Student: The target is an XRE family transcriptional regulator from Selenomonadaceae: MMKKDTEELEHEIEKVKEVEHYLEENRHELRDMSLAVFLQGLLEEKQLKKADVIRRTGMEPTYGYHIFDGHKKHPARSKVLLLALAMGLTAKEAQHLLYYAGCEALYARNSFDSIIWYALEHHLNVIDANLLLERLGEKPLA

The starting binder is: NREEQQRLLERDEEDLEFIRRILERFQERYEDAKQSGDPDDEEEIEYLEMQIDYYKEYEAFLEEEIEARRKELQ

Co-folded model of the target and the binder:
Amino acid sequence: MMKKDTEELEHEIEKVKEVEHYLEENRHELRDMSLAVFLQGLLEEKQLKKADVIRRTGMEPTYGYHIFDGHKKHPARSKVLLLALAMGLTAKEAQHLLYYAGCEALYARNSFDSIIWYALEHHLNVIDANLLLERLGEKPLA
Amino acid sequence: NREEQQRLLERDEEDLEFIRRILERFQERYEDAKQSGDPDDEEEIEYLEMQIDYYKEYEAFLEEEIEARRKELQ
């Protein structure tokens, strides 16, 4: 009786610690999934197909799919901006996307960022935004 | 600081509204697909069930984050 009671108590303590660890990891995972959740919601709201958006960006398809499925949690800033343009996002929506990706926000006094801001507000696609960047002496998104 | 925490709270509140709106869209599509009875919709139904589960879990997560931040700002 006493030895079984001791072993049962130790097992129950480990179960509680495992549950607490699981819950803590789940909250971290949900927080890390914010970009993917937001992107999927935008696809739904704007009636966009994921494959078409990824194709418009010109990025490697597997990399693009991993952004949307949550495997690539912190994509490069250029990739986030390509998605924003390909999805036809407003500047406000793009700022949310950058925030969830862990990227610097668009800053209106930065010359590159101001061109991106203009491109988003005027609904330029990726190709036309990149032509504008090049025309104004900035590197295109890649 | 307090102003930055307030901005984050407002962002989370806007995101919760967005998540709830998207969840409603998925739920409506799900009910429509179920009512049609079209066997071609089986994959669509499974996809929508997964999305509804994900968005409900994320909604609950946002509600907890918002509540915690409101308490810190009191």
């Amino acid at each position: 009786m006493m030895k079984k009671d001791t072993e049962e108590l130790e097992h129950e303590i480990e179960k509680v610690k495992e549950v607490e660890h699981y819950l803590e990891e789940n909250r971290h995972e949900l927080r890390d999934m914010s970009l993917a959740v937001f992107l999927q919601g935008l696809l739904e709201e704007k009636q966009l197909k994921k494959a078409d958006v990824i194709r418009r960006t010109g990025m490697e398809p597997t990399y693009g799919y991993h952004i949307f499925d949550g495997h690539k949690k912190h994509p490069a800033r250029s990739k986030v901006l390509l998605l924003a343009l390909a999805m036809g996002l407003t500047a406000k929506e793009a700022q949310h996307l950058l925030y969830y990706a862990g990227c610097e926000a668009l800053y209106a006094r930065n010359s590159f960022d101001s061109i991106i801001w203009y491109a988003l507000e005027h609904h330029l696609n990726v190709i036309d935004a990149n032509l504008l960047l090049e025309r104004l002496g900035e590197k295109p998104l890649a | 600081n307090r102003e930055e925490q307030q901005r984050l709270l407002e962002r989370d509140e806007e995101d919760l509204e967005f998540i709830r709106r998207i969840l409603e869209r998925f739920q409506e599509r799900y009910e429509d697909a179920k009512q049609s009875g079209d066997p071609d919709d089986e994959e669509e139904i499974e996809y929508l069930e997964m999305q509804i589960d994900y968005y409900k879990e994320y909604e609950a997560f946002l509600e907890e984050e918002i509540e915690a931040r409101r308490k810190e700002l009191q």

Tutor: All structures and outcomes here are computed rather than measured, so real binding may differ.

Student: How does the binder fare with Arg11Met, Ile22Glu and Tyr58Phe?

Tutor: It comes out far behind the start, with no reliable placement on the target. Arg11 originally lies against target His96 and Tyr99, and Tyr58 hydrogen-bonds to target Ser34, which phenylalanine cannot do. Glu22 would put an acid beside target Glu44 and Glu45. Any of these swaps could be responsible.

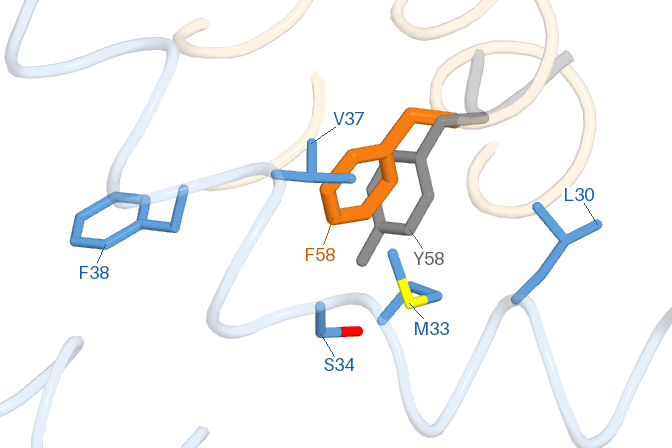
Tyr58Phe laid onto the starting pose near target Ser34 and Val37, with the old side chain gray, the new orange and target residues blue. Each close-up shows one of several predicted models, with close polar atoms joined by dashes; some don't hold up in repeat predictions, and the text doesn't count them.

Student: What about Tyr58Val alone?

Tutor: The calculation disfavors it. Valine, on the binder's second helix, touches target Met33 and Val37 but gives up the Ser34 hydrogen bond. The binder shifts, and its Glu57 and Phe61 leave target Leu30, suggesting that tyrosine helps position this helix.

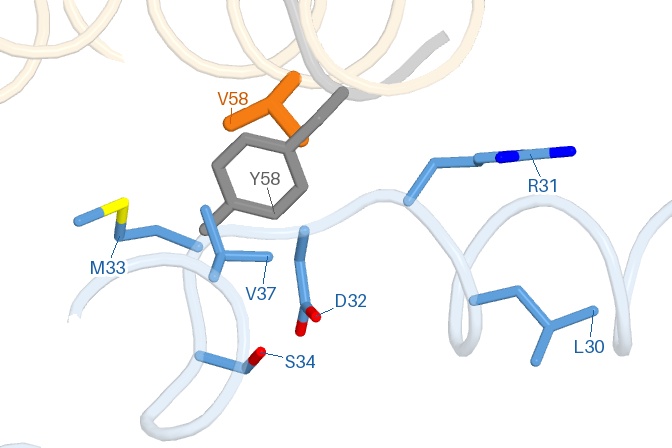
Tyr58Val with target Leu30, Met33, Ser34 and Val37.

Student: And Tyr47Glu, Gln51Lys and Tyr55Phe?

Tutor: This design comes out ahead and becomes the running best. Tyr55 hydrogen-bonds to the target backbone at Val37 and Gly41, whereas Phe55 nestles against Val37, Gln40 and Gly41, so a plain ring seems sufficient. Binder positions 47 and 51 lose only glancing contact with target Gln40, though their swaps may also contribute.

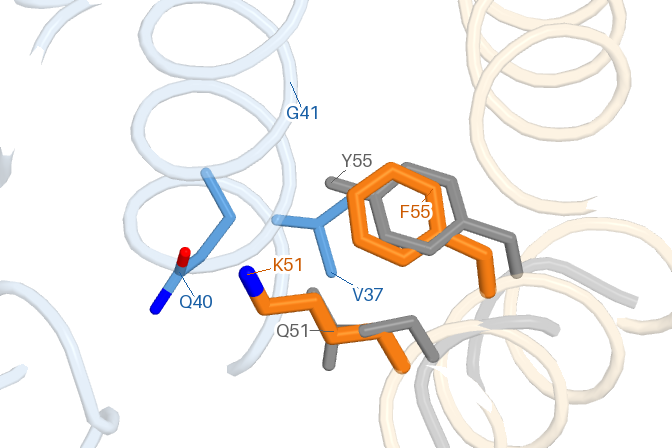
Tyr55Phe and Gln51Lys with target Val37, Gln40 and Gly41.

Student: From there, what do Phe55Leu, Glu64Arg and Glu65Asn do?

Tutor: They are strongly disfavored, and the binder's placement becomes uncertain. The ring at 55 goes, as does the charge that pairs Glu65 with target Arg27 and Arg31. Both are plausible costs, while Glu64 only grazes target Arg27.

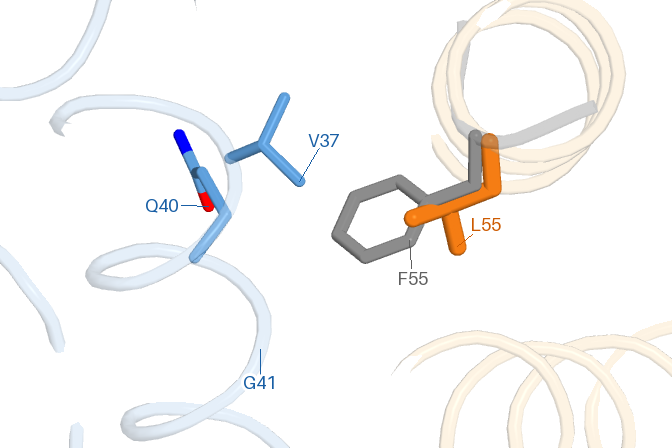
Phe55Leu laid onto the earlier pose beside target Val37, Gln40 and Gly41.

Student: What about Lys51Tyr with Glu65Asp?

Tutor: The pair falls far behind in the prediction. Tyr51 gains packing and a hydrogen bond with target Gln40, and the shorter Asp65 keeps the salt bridges to target Arg27 and Arg31, so the contacts don't explain the drop.

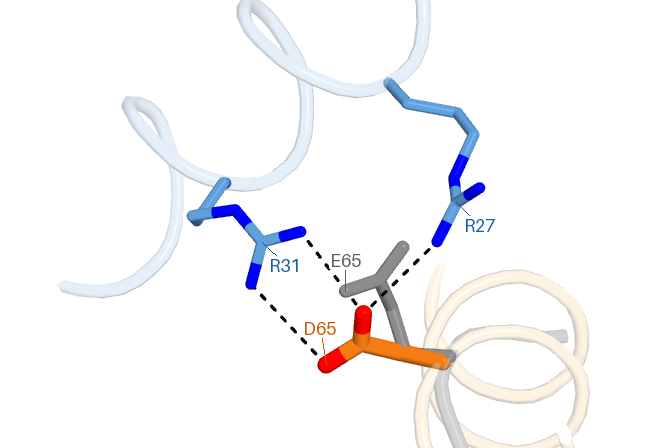
Glu65Asp with target Arg27 and Arg31.

Student: How does Arg29Trp fare?

Tutor: It is heavily disfavored, leaving no dependable pose. Arg29, on the binder's first helix, lies against target Glu44 and forms a salt bridge with it. Tryptophan's bulk apparently cannot replace that charge pairing.

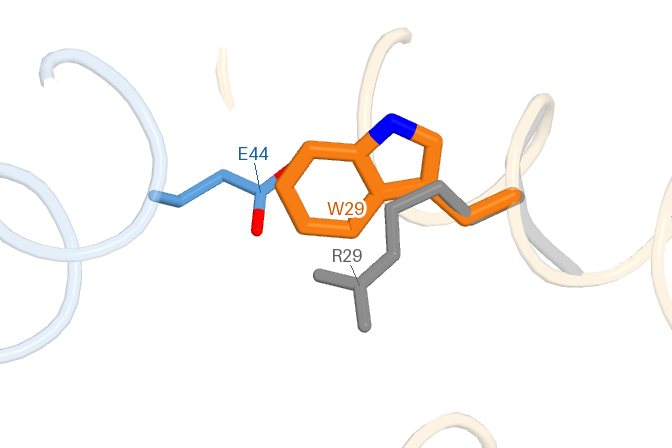
Arg29Trp laid onto the earlier pose beside target Glu44.

Student: And Ile22Tyr?

Tutor: It comes out far behind, and the prediction cannot settle where the binder sits. Ile22 fits against target Gly41, Glu44 and Glu45. Glycine lets a neighboring helix approach closely, so a long aromatic side chain may lack room.

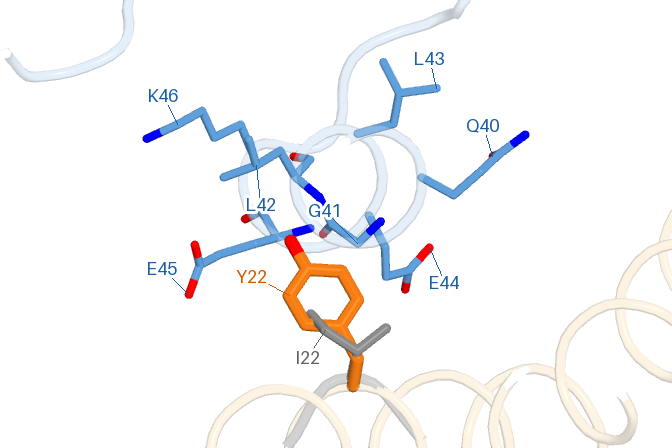
Ile22Tyr laid onto the earlier pose near target Gly41, Glu44 and Glu45.

Student: What happens with Tyr54Phe, Tyr58Val and Glu65Gln?

Tutor: The calculation strongly disfavors them. Binder position 54 keeps target Val37 but trades Met33 for Leu23 and Leu30. Val58 loses the bond to target Ser34, Gln65 loses the salt bridges, and binder Phe55 slips off target Gln40 and Gly41. The second helix seems to lose several anchors at once.

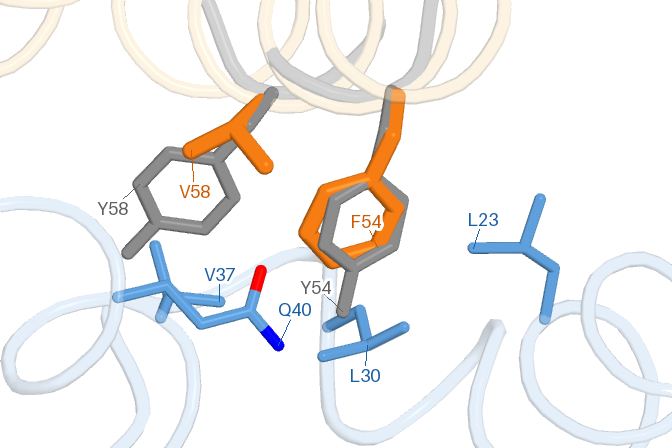
Tyr54Phe and Tyr58Val near target Leu23, Leu30 and Val37, with the old binder laid onto the new pose.

Student: What about Arg21Tyr?

Tutor: It lands far behind the running best, without a trustworthy pose. Arg21 forms a salt bridge with target Glu45, and a neutral ring is probably a poor partner for that acid.

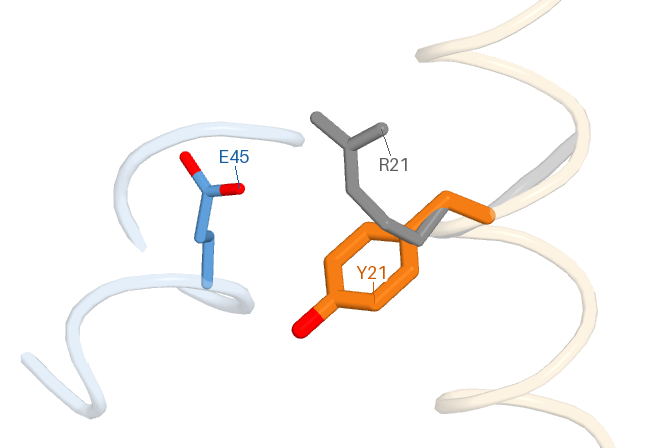
Arg21Tyr laid onto the earlier pose beside target Glu45.

Student: And Arg21Gln with Arg25Tyr?

Tutor: This design is also strongly disfavored, its placement unresolved. Glutamine cannot keep the salt bridge to target Glu45. Arg25 lies along target Glu44 and Glu45 and hydrogen-bonds to the Glu44 backbone. The swaps aren't separated here, but both remove positive charge from beside an acidic patch.

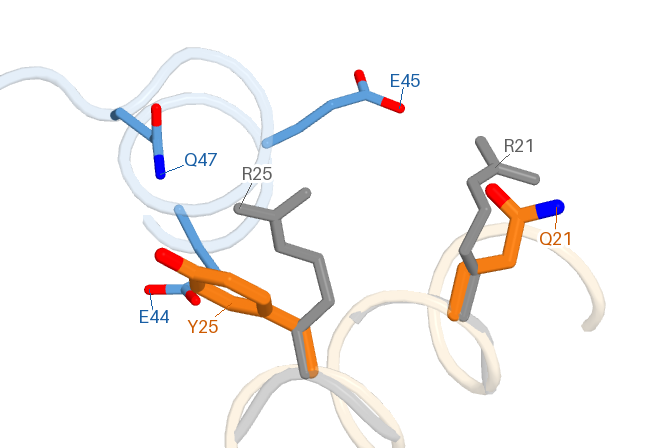
Arg25Tyr and Arg21Gln laid onto the earlier pose near target Glu44, Glu45 and Gln47.

Student: How do Arg11Phe and Glu64Arg fare?

Tutor: The calculation favors them, and both join the running best. Arg11 rests on target Tyr99, while Phe11 covers His96 too, plausibly a good match of ring against rings. Arg64 hydrogen-bonds to the backbone of target His28. The pose shifts, bringing binder Glu14 and Asp15 into hydrogen bonds with target His96 while losing some packing on target Gln40, Gly41 and Glu44. Neither swap can be credited alone.

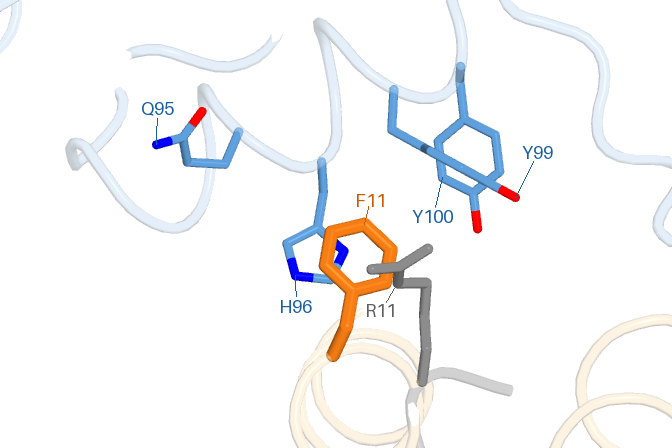
Arg11Phe with target Gln95, His96, Tyr99 and Tyr100.

Student: What does Phe61Glu do?

Tutor: It puts the design far behind. Phe61 lies across target Glu29, Leu30 and Arg31, whereas glutamate finds no lasting contact despite the arginines nearby. Binder Asp15 and Tyr58 pick up target Arg31, but Arg64 loses its backbone bond. This spot appears to need nonpolar packing more than charge.

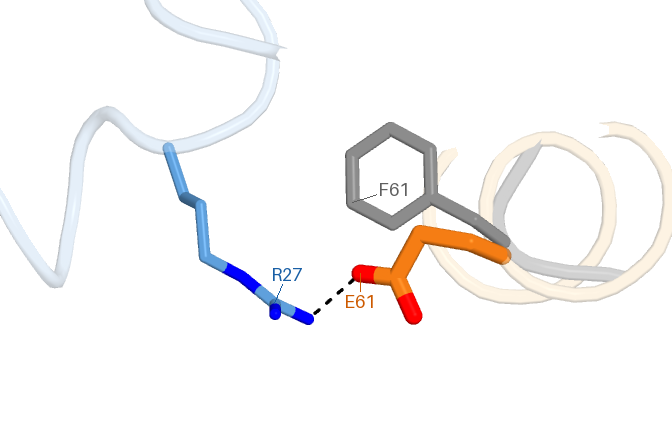
Phe61Glu near target Arg27, with the old binder laid onto the new pose.

Student: And Asp15Phe?

Tutor: It comes out ahead and is carried forward. Asp15 hydrogen-bonds to target His96 and Tyr100; Phe15 instead sits among target Ser34, Val37, Phe38 and Tyr100. Covering this largely nonpolar patch likely outweighs the lost bonds. The binder also shifts, setting its Leu8 against target Tyr99 and its Phe18 against target Gly41, while its Ile19 leaves target Phe38.

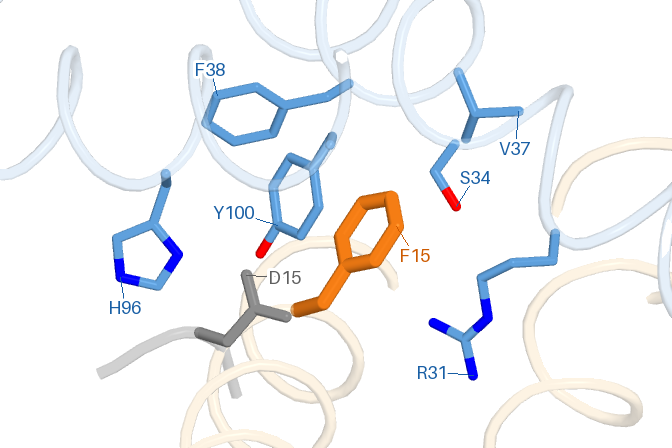
Asp15Phe with target Ser34, Val37, Phe38, His96 and Tyr100.

Student: What about Glu13Ile?

Tutor: It comes out about level, so the running best keeps Glu13. Neither side chain makes sustained contact with the target, which probably explains the indifference.

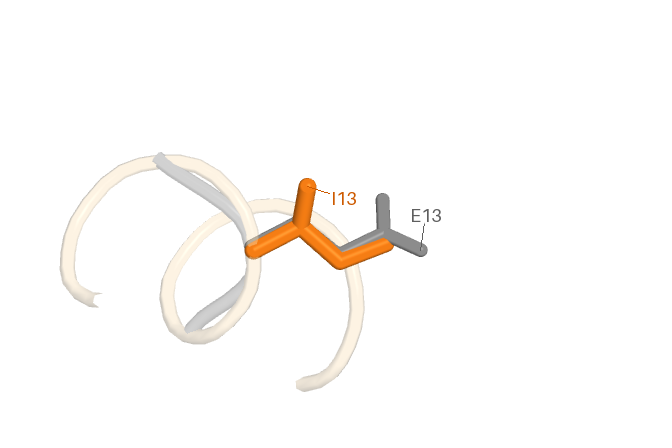
Glu13Ile, with no target residue near enough to draw.

Student: How about Asp12Ser, Met50Arg and Glu65Gln?

Tutor: They are disfavored by the calculation. Ser12 loses a salt bridge to target Arg31, and Gln65 merely brushes that residue where Glu65 pairs with both it and Arg27. Binder Tyr58 also loses its bond to target Ser34. Position 50 has no stable contact either way, so the missing acids are the likelier cause.

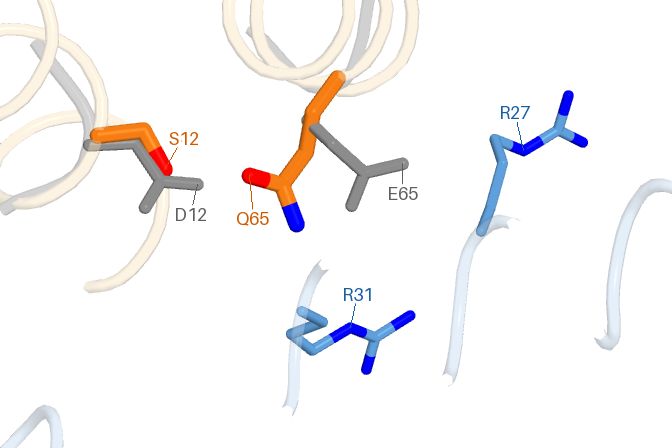
Glu65Gln and Asp12Ser with target Arg27 and Arg31.

Student: And Phe11Asn, Asp12Thr and Arg29Leu?

Tutor: That design comes out far behind. Asn11 only skims target His96, Tyr99 and Tyr100, while Thr12 and Leu29 give up salt bridges to target Arg31 and Glu44, respectively. Losses spread along the first helix probably add up.

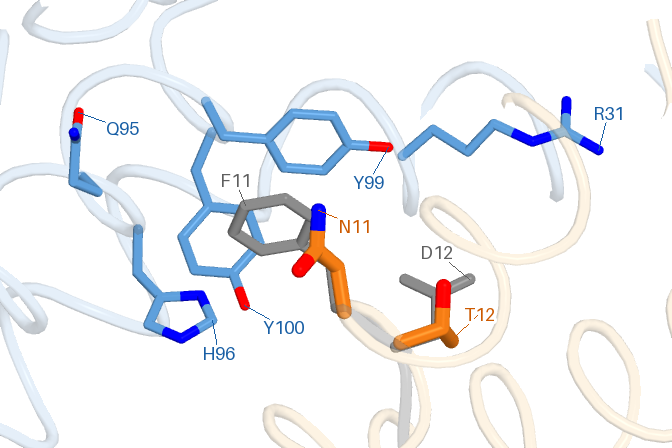
Phe11Asn and Asp12Thr with target Arg31, His96, Tyr99 and Tyr100.

Student: Which design is best overall?

Tutor: The one carrying Arg11Phe, Asp15Phe, Tyr47Glu, Gln51Lys, Tyr55Phe and Glu64Arg. It comes out far ahead of the start, with a confidently predicted interface: NREEQQRLLEFDEEFLEFIRRILERFQERYEDAKQSGDPDDEEEIEELEMKIDYFKEYEAFLEREIEARRKELQ

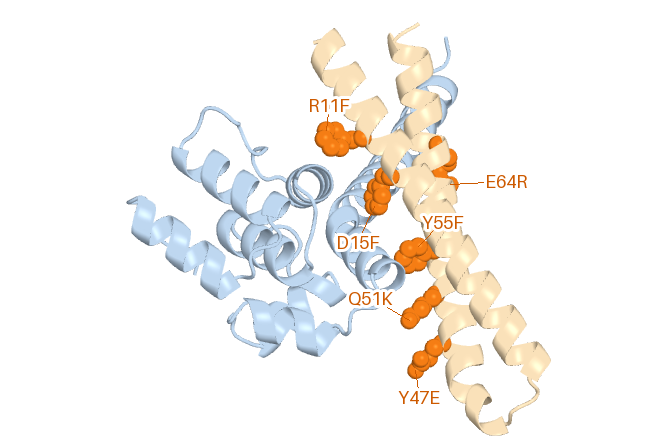
The final complex, with the target pale blue, the binder pale orange and side chains that differ from the start as orange spheres.

Student: So what does this target want from a binder?

Tutor: The predictions favor nonpolar packing flanked by complementary charges. On the binder's first helix, that means Phe11 against target His96 and Tyr99, Phe15 and Phe18 around target Phe38, and compact Ile22 over target Gly41. On the second, it means Phe55 on target Val37 and Gly41, Tyr58 bonding to target Ser34, and Phe61 on target Leu30. Of the swaps kept, only Asp15Phe shows its benefit in isolation.

For charge, the predictions favor binder arginines at 21, 25 and 29 facing target Glu44 and Glu45, with binder Asp12 facing target Arg31 and binder Glu65 facing target Arg27 and Arg31. They disfavor aromatic replacements for those binder arginines, tyrosine at 22, valine at 58 and glutamate at 61. Designs that alter Asp12 or Glu65 also fall behind, though always with other swaps present.